Interviewer: A binder for this site on HPr, a bacterial phosphocarrier protein, must cover helices where small and greasy side chains lie among charged ones. Our starting point is a nanobody, numbered sequentially along its chain.

Target: MDGSTITAEIGIVNRRGLHARAAAKLVTLAEQFTANVEVAKDGQSVSARSIMGLMMLGAGIGSTVTLSAEGFDAREALDAITALIEAGFHETD

Starting nanobody: QVQLVESGGGSVQAGGSLRLSCAASGRTDSILLMAWFRQAPGKERENVAVIYVNYDVTYYAESVKGRFTISRDNAKNTVYLQMNSLKPEDTAVYYCAARLPRKSYNSPPGKYAYWGQGTQVTVSS

Co-folded model of the target and the binder:
């Protein structure tokens, strides 16, 4: 019954952190999956599909977020989203 | 093991177009994303375009957005970079790269583990 929720802790590495453009990239990628993915920081948890929610976390460079995913394709969603975050949201600055 | 082979480079006048190809072989079903990088003389290598191969989600450097398009042919395990409206500053060696998913979320961050040999693109004014 557990639903097999999986989690990962990922560090923010891009200079501007989880700002509007980065949040949009995360949402675009998260929308490819059926899984419910949430991003948590400092006791607050928001949907990976909410640009406003993601920005409100205030996750700047050097901070850590926790991803959690539940659903048929939860592993695939985490694989893709962790890769995006580890790549600094593909930002060069 | 994954092997990447680029092709399609060459010389072109400013405003012209080129299409680069990156053929992947070996254990390609585990590739999470593929990317194009470029390195101009005297500059650091930079990411130009990325595709998450099973999801057709793409990302571009600002300097090429609107001019370059990354795409994939699943049947041929080939990724393309269509480069339009080329400028002299696009002159560089272009590299294809591939990244696999992390083995576990306790492991170090993943990297682009596989790289092609590079193909030269020269844009003259």
């Amino acid at each position: 019954m557990d639903g097999s929720t999986i989690t990962a802790e990922i560090g923010i590495v891009n200079r501007r952190g989880l700002h509007a453009r980065a949040a949009a990239k995360l949402v675009t990628l998260a929308e490819q999956f059926t899984a419910n993915v949430e991003v948590a920081k400092d006791g607050q948890s928001v949907s990976a599909r909410s640009i406003m929610g993601l920005m409100m976390l205030g996750a700047g460079i050097g901070s850590t977020v926790t991803l959690s995913a539940e659903g048929f394709d939860a592993r695939e969603a985490l694989d893709a989203i962790t890769a995006l975050i580890e790549a600094g949201f593909h930002e060069t600055d | 093991q994954v092997q990447l082979v680029e092709s399609g480079g060459g010389s072109v006048q400013a405003g012209g177009s080129l299409r680069l190809s990156c053929a992947a072989s070996g254990r390609t079903d585990s590739i999470l994303l593929m990317a194009w990088f470029r390195q101009a003389p005297g500059k650091e290598r930079e990411n130009v375009a990325v595709i998450y191969v099973n999801y057709d989600v793409t990302y571009y450097a600002e300097s090429v957005k609107g001019r370059f398009t990354i795409s994939r042919d699943n049947a041929k395990n080939t990724v393309y970079l269509q480069m339009n409206s080329l400028k002299p500053e696009d002159t560089a060696v272009y590299y294809c790269a591939a990244r696999l998913p992390r083995k576990s979320y306790n492991s170090p961050p993943g990297k682009y583990a596989y790289w092609g040999q590079g193909t030269q693109v020269t844009v003259s004014s």

Designer: Every structure and binding effect here is computed, not measured. Each variant is compared with the reference, the best design so far.

Interviewer: Binder Y52, in CDR2, lies against target L29 and A80 and hydrogen-bonds to the L84 backbone. Binder P109, in CDR3, meets target E86. Does Y52L/P109K hurt binding?

Designer: Yes, it is predicted to hurt badly, and no reliable complex emerges. Leucine lacks tyrosine's ring and hydroxyl, while lysine gives up proline's rigidity. Either could matter.

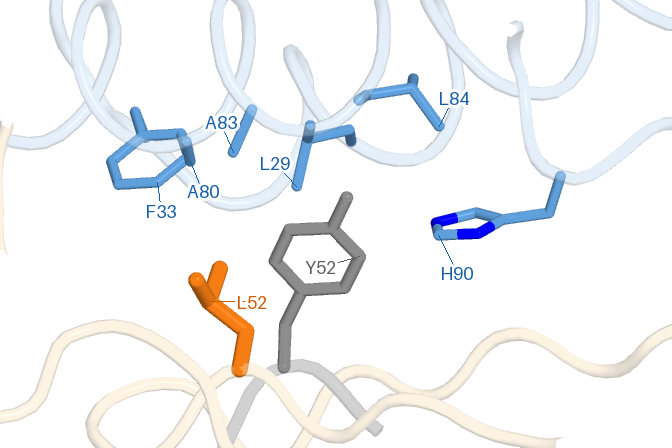
Y52L near target L29, A80 and L84, with the old side chain gray, the new one orange and target residues blue. Throughout, dashed lines are the polar contacts of just the one model drawn; the text goes by what most predictions agree on, which may be fewer bonds.

Interviewer: I need a binder at least as good as the reference. Does Y52V/P109N, replacing the same residues, clear that bar?

Designer: No, it is predicted to fall far short, with no dependable pose. Valine probably cannot span the space tyrosine fills, though asparagine may contribute.

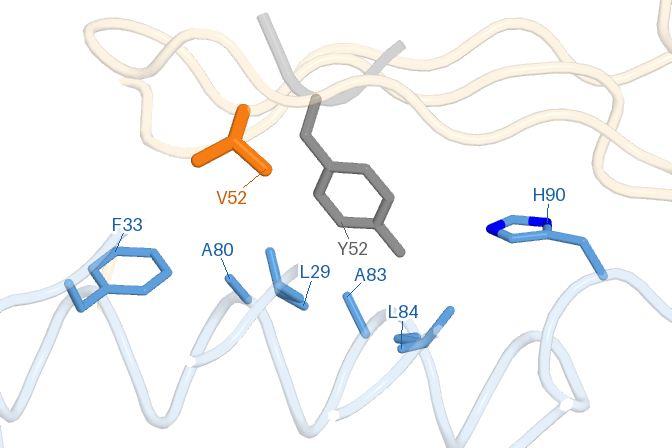
Y52V near target L29, A80 and L84.

Interviewer: In CDR3, R99 touches target A83 and forms a salt bridge with E86. Y105 contacts target A8, R75, L78 and T82 and hydrogen-bonds to R75 and D79. Does R99Y/Y105V hold on more tightly?

Designer: Seemingly yes, in the model, so it becomes the reference. Y99 keeps target A83 and hydrogen-bonds to E86, while V105 only grazes its patch. Binder E46 and E62 gain target T92 and R21, respectively. The local contacts don't explain the gain, and neither change can be credited alone.

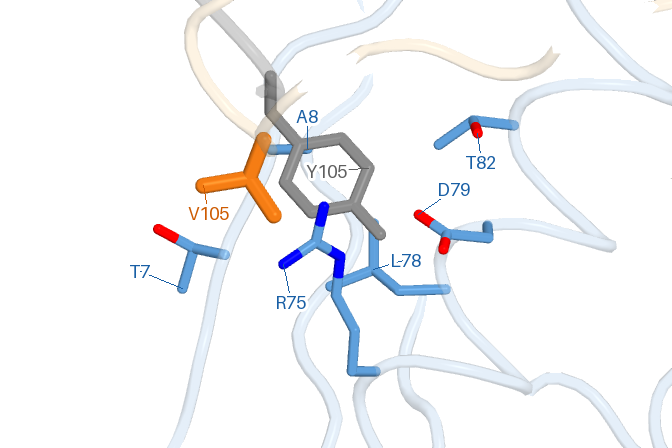
Y105V near target A8, R75, L78 and T82.

Interviewer: Binder V50, in CDR2, rests against target H90, and P109 still meets target E86. Is V50T/P109H likely to strengthen binding?

Designer: No, it probably weakens it. Both new residues keep those partners, but the binder loses its contacts with target T92 and R21. Added polarity at 50 or a looser loop at 109 might shift the fit.

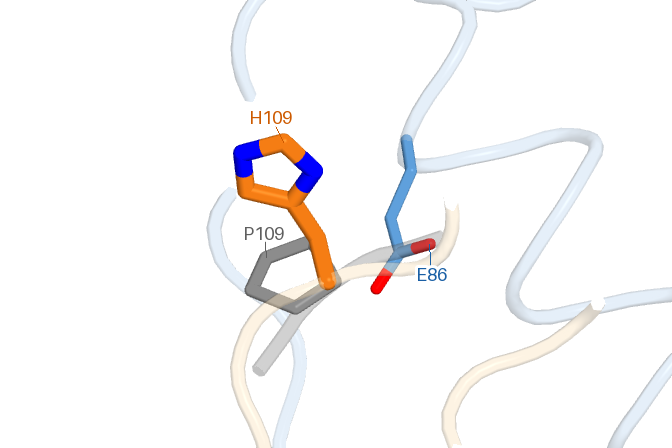
P109H beside target E86.

Interviewer: Binder Y52 now touches target L29 and A80 and hydrogen-bonds to the A80 and L84 backbones. Assess whether Y52A damages binding.

Designer: It does; predicted binding suffers severely, with no convincing placement. This change comes alone, so it shows that the tyrosine matters. A methyl group presumably leaves a gap and cannot replace the hydrogen bonding.

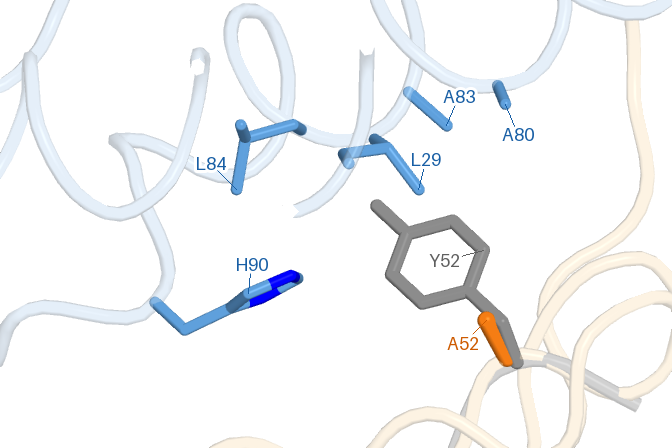
Y52A laid onto the earlier design's pose, near target L29, A80 and L84.

Interviewer: Y52I/P109I replaces that same tyrosine and the proline beside target E86. Does it hurt binding?

Designer: Yes, heavily, by prediction, and the pose is unresolved. Greasy bulk seems a poor substitute for a flat ring with a hydroxyl, although losing proline clouds the interpretation.

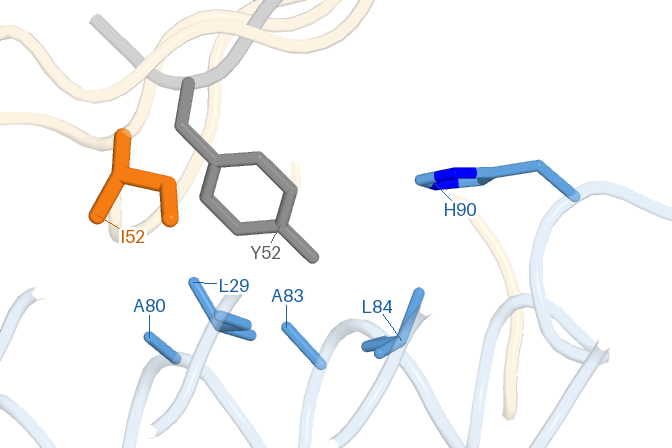
Y52I near target L29, A80 and L84.

Interviewer: Binder L32, in CDR1, only brushes target D79, A80 and A83. Does L32F at least match the reference?

Designer: Yes, it is predicted to surpass it, and is carried forward. F32 settles against target A80 and A83, whose small side chains probably leave room for a ring. Binder L33 and Y52 also gain target H90, though some contacts elsewhere go, including Y52's bond to the A80 backbone.

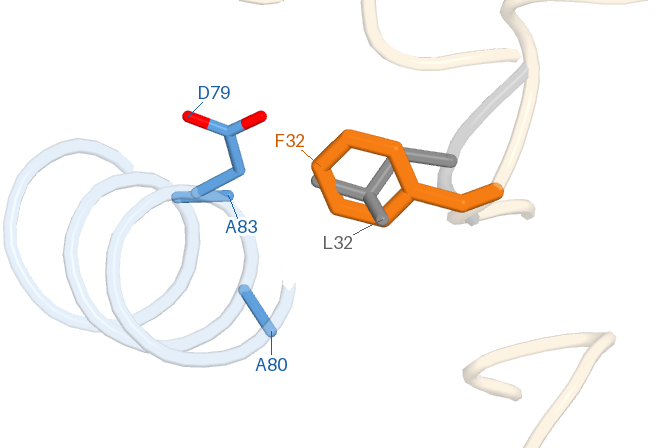
L32F near target D79, A80 and A83.

Interviewer: With binder F32 covering those alanines, does F32Y grip more tightly?

Designer: Seemingly not; its modelled grip loosens. Y32 merely skims target D79, and binder E62 loses a salt bridge to target R21. The added hydroxyl may be hard to accommodate on this nonpolar patch.

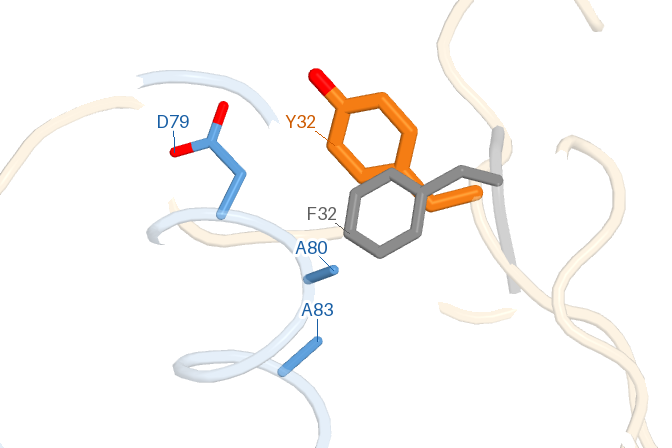
F32Y near target D79, A80 and A83.

Interviewer: In CDR3, S104 has no lasting target contact, and V105 touches target A8. Is S104D/V105Y likely to strengthen binding?

Designer: Yes, likely, and this is the new reference. The restored Y105 reaches across target A8, I10, L78 and T82, hydrogen-bonding to D79 and T82. Binder Y99 gains target A87. D104 finds no steady partner, so the tyrosine is a plausible cause, but it isn't isolated.

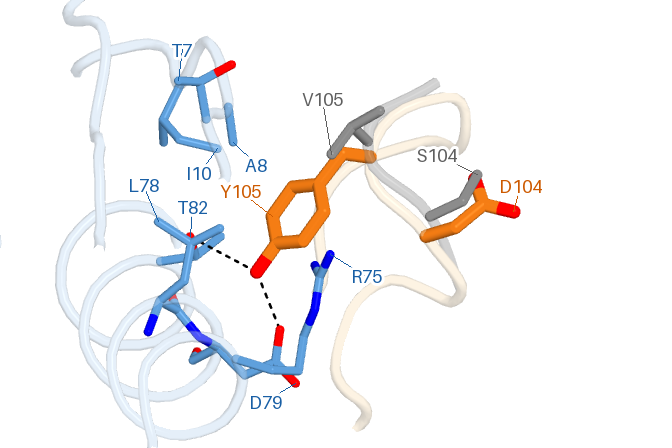
V105Y and S104D, with target A8, I10, L78, D79 and T82.

Interviewer: Binder Y55, in CDR2, leans on target Q32 and F33, while Y112 has glancing contact with target H90. Assess whether Y55E/Y112R damages binding.

Designer: It does; computed binding drops sharply, leaving no credible complex. Both rings give way to charges. Glutamate seems ill suited to covering target F33, but arginine may share the blame.

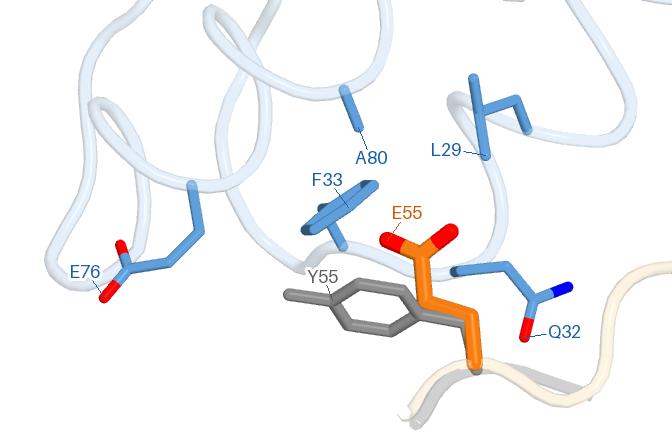
Y55E laid onto the earlier design's pose, near target Q32 and F33.

Interviewer: Binder F32 covers target A80 and A83. Y59, in CDR2, touches target K25 and H90 and hydrogen-bonds to the K25 backbone. Does F32N/Y59R hurt binding?

Designer: Yes, the predicted harm is large, and the binder finds no clear position. Asparagine would cover the alanines poorly, and arginine could repel target K25.

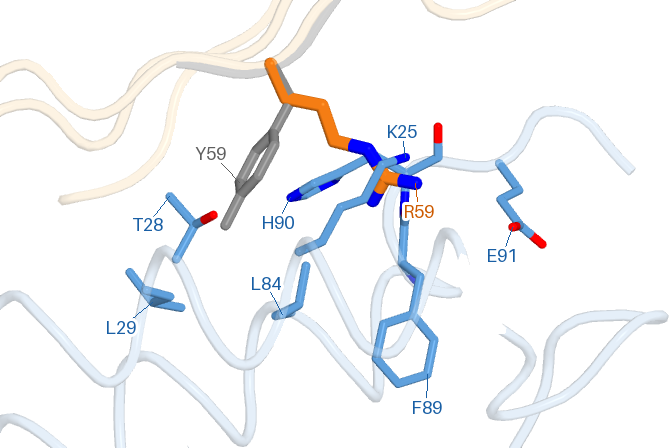
Y59R laid onto the earlier design's pose, near target K25 and H90.

Interviewer: Binder Y52 now contacts target L29 and H90, hydrogen-bonding to the latter. Y105 spans the patch from target A8 to T82. Does Y52E/Y105L clear the reference's bar?

Designer: No, it is expected to fall far short, and its placement is uncertain. Glutamate would bring charge against target L29, while leucine cannot make Y105's side-chain hydrogen bonds.

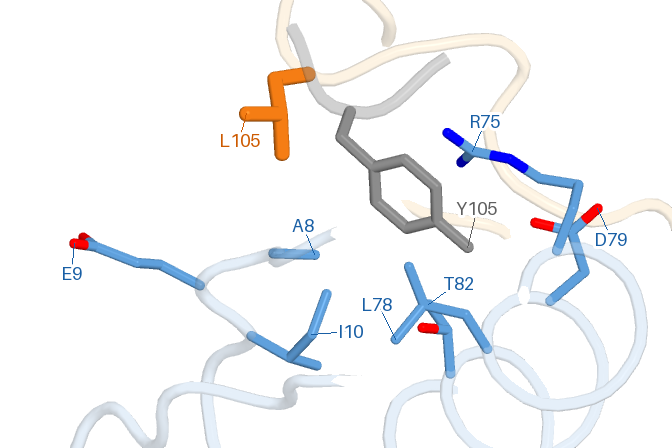
Y105L laid onto the earlier design's pose, near target A8, I10, L78, D79 and T82.

Interviewer: Binder V57, in CDR2, sits against target L29 and Q32, and Y105 occupies that same patch. Does V57A/Y105K hold on more tightly?

Designer: Seemingly not; the predicted grip is far looser. A57 hardly reaches target L29, and K105 only grazes target T7, without pairing with D79. Lost nonpolar coverage at both sites is a likely reason.

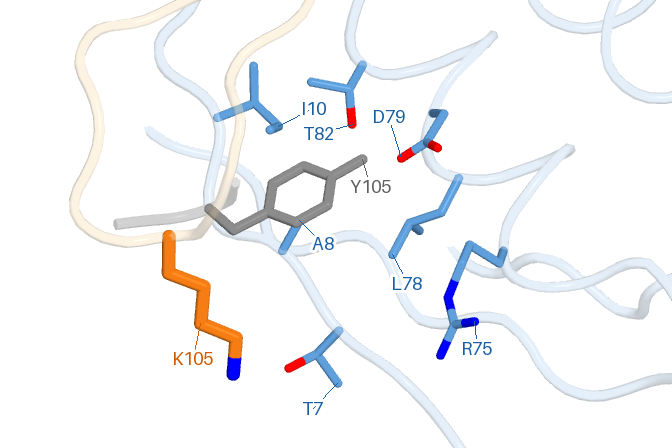
Y105K near target T7, A8, L78 and D79.

Interviewer: Binder Y52 meets target L29 and H90, and Y55 meets target Q32 and F33. Is Y52T/Y55R likely to strengthen binding?

Designer: No, it probably weakens it greatly, and no trustworthy pose results. CDR2 presumably loses much of its flat contact surface, though the change at 52 could suffice.

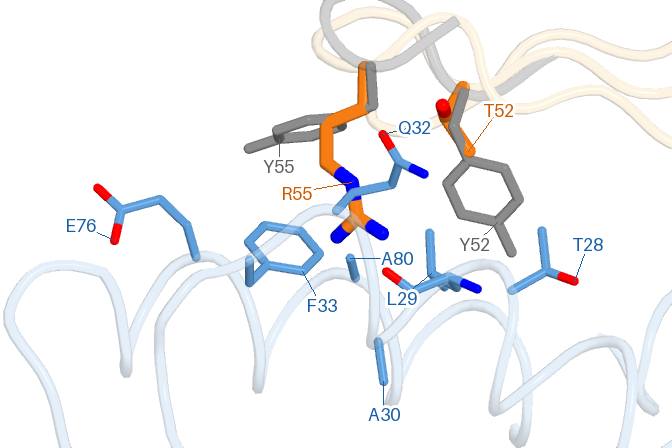
Y55R and Y52T laid onto the earlier design's pose, near target L29, Q32 and F33.

Interviewer: Binder F32 lies over target A80 and A83, and V50 against target H90. Assess whether F32L/V50S damages binding.

Designer: It does; modelled binding suffers greatly. L32 touches target D79 and A80, and S50 scarcely reaches H90. Binder L33's contact and Y52's hydrogen bond with that histidine vanish, although Y52 regains target A80. This seems to undo the arrangement that came with phenylalanine, perhaps worsened by the smaller serine.

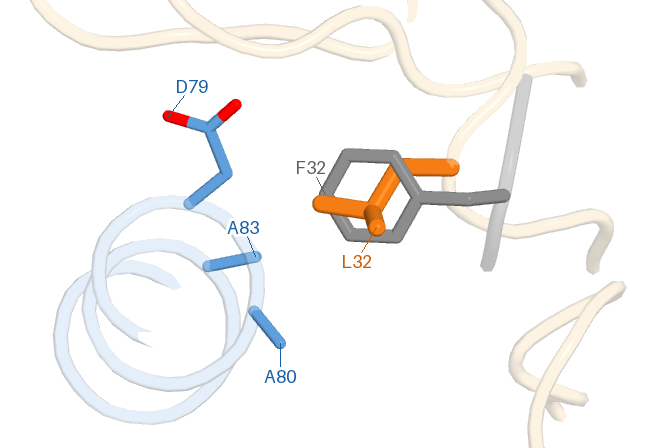
F32L near target D79, A80 and A83.

Interviewer: F32H/Y105M replaces the binder's rings over the target's alanines and its A8 patch. Does it hurt binding?

Designer: Yes, the prediction is much worse. H32 makes no stable contact. M105 touches target A8, R75 and L78 but lacks tyrosine's hydrogen bonds. Histidine may be too polar for the alanines, though the two effects can't be separated.

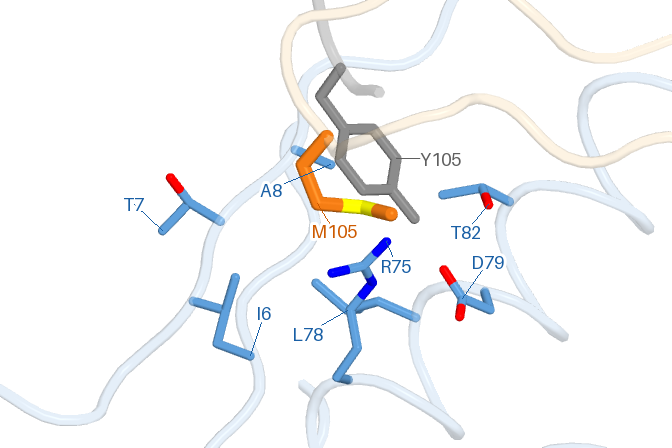
Y105M near target A8, R75 and L78.

Interviewer: Binder V50 and Y52 both contact target H90, and Y52 also touches L29. Does V50T/Y52S at least equal the reference?

Designer: No, it is predicted to fall far below it, without a well-defined complex. Serine keeps a hydroxyl but probably lacks the reach to place it, and threonine makes position 50 more polar.

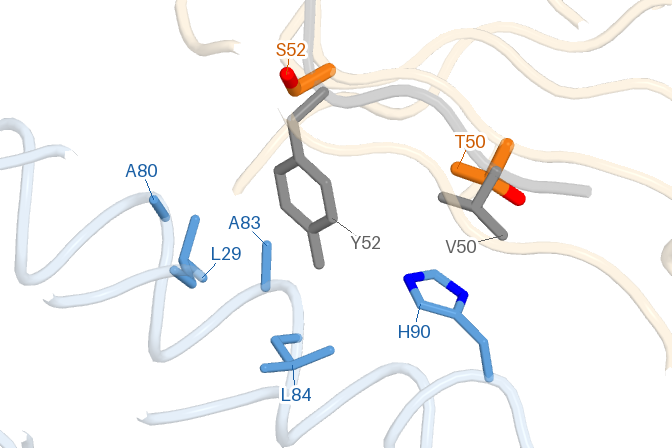
Y52S and V50T laid onto the earlier design's pose, near target L29 and H90.

Interviewer: Which design comes out best overall?

Designer: The one carrying L32F/R99Y/S104D, with position 105 back to tyrosine. It is predicted to bind far better than the start, with a confidently modelled interface.

Final nanobody: QVQLVESGGGSVQAGGSLRLSCAASGRTDSIFLMAWFRQAPGKERENVAVIYVNYDVTYYAESVKGRFTISRDNAKNTVYLQMNSLKPEDTAVYYCAAYLPRKDYNSPPGKYAYWGQGTQVTVSS

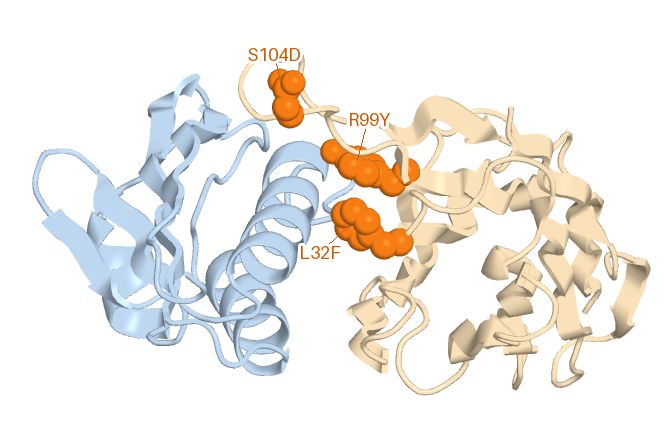
The whole final complex, with the target pale blue, the binder pale orange and side chains that differ from the start as orange spheres.

Interviewer: What does this target want from a binder?

Designer: The predictions favor aromatic rings over its exposed nonpolar patches. Keep binder Y52 against target L29 and H90, since every variant replacing it loses a reliable pose. At 32, over target A80 and A83, phenylalanine beats both leucine and tyrosine.

Evidence elsewhere comes from paired changes. It favors binder Y105 across target A8, I10 and L78, bonding to D79 and T82, although valine appears in one improved design. Y99 suits target A83 and A87. In CDR2, it supports V50 at target H90, Y55 at F33, V57 at L29 and Y59 at K25. Around target E86, the best design keeps binder P109, a salt bridge from R102 and a backbone hydrogen bond from G110.

The predictions argue against shrinking the binder's CDR2 contacts, putting polar groups at 32, or trading the interface tyrosines for charges.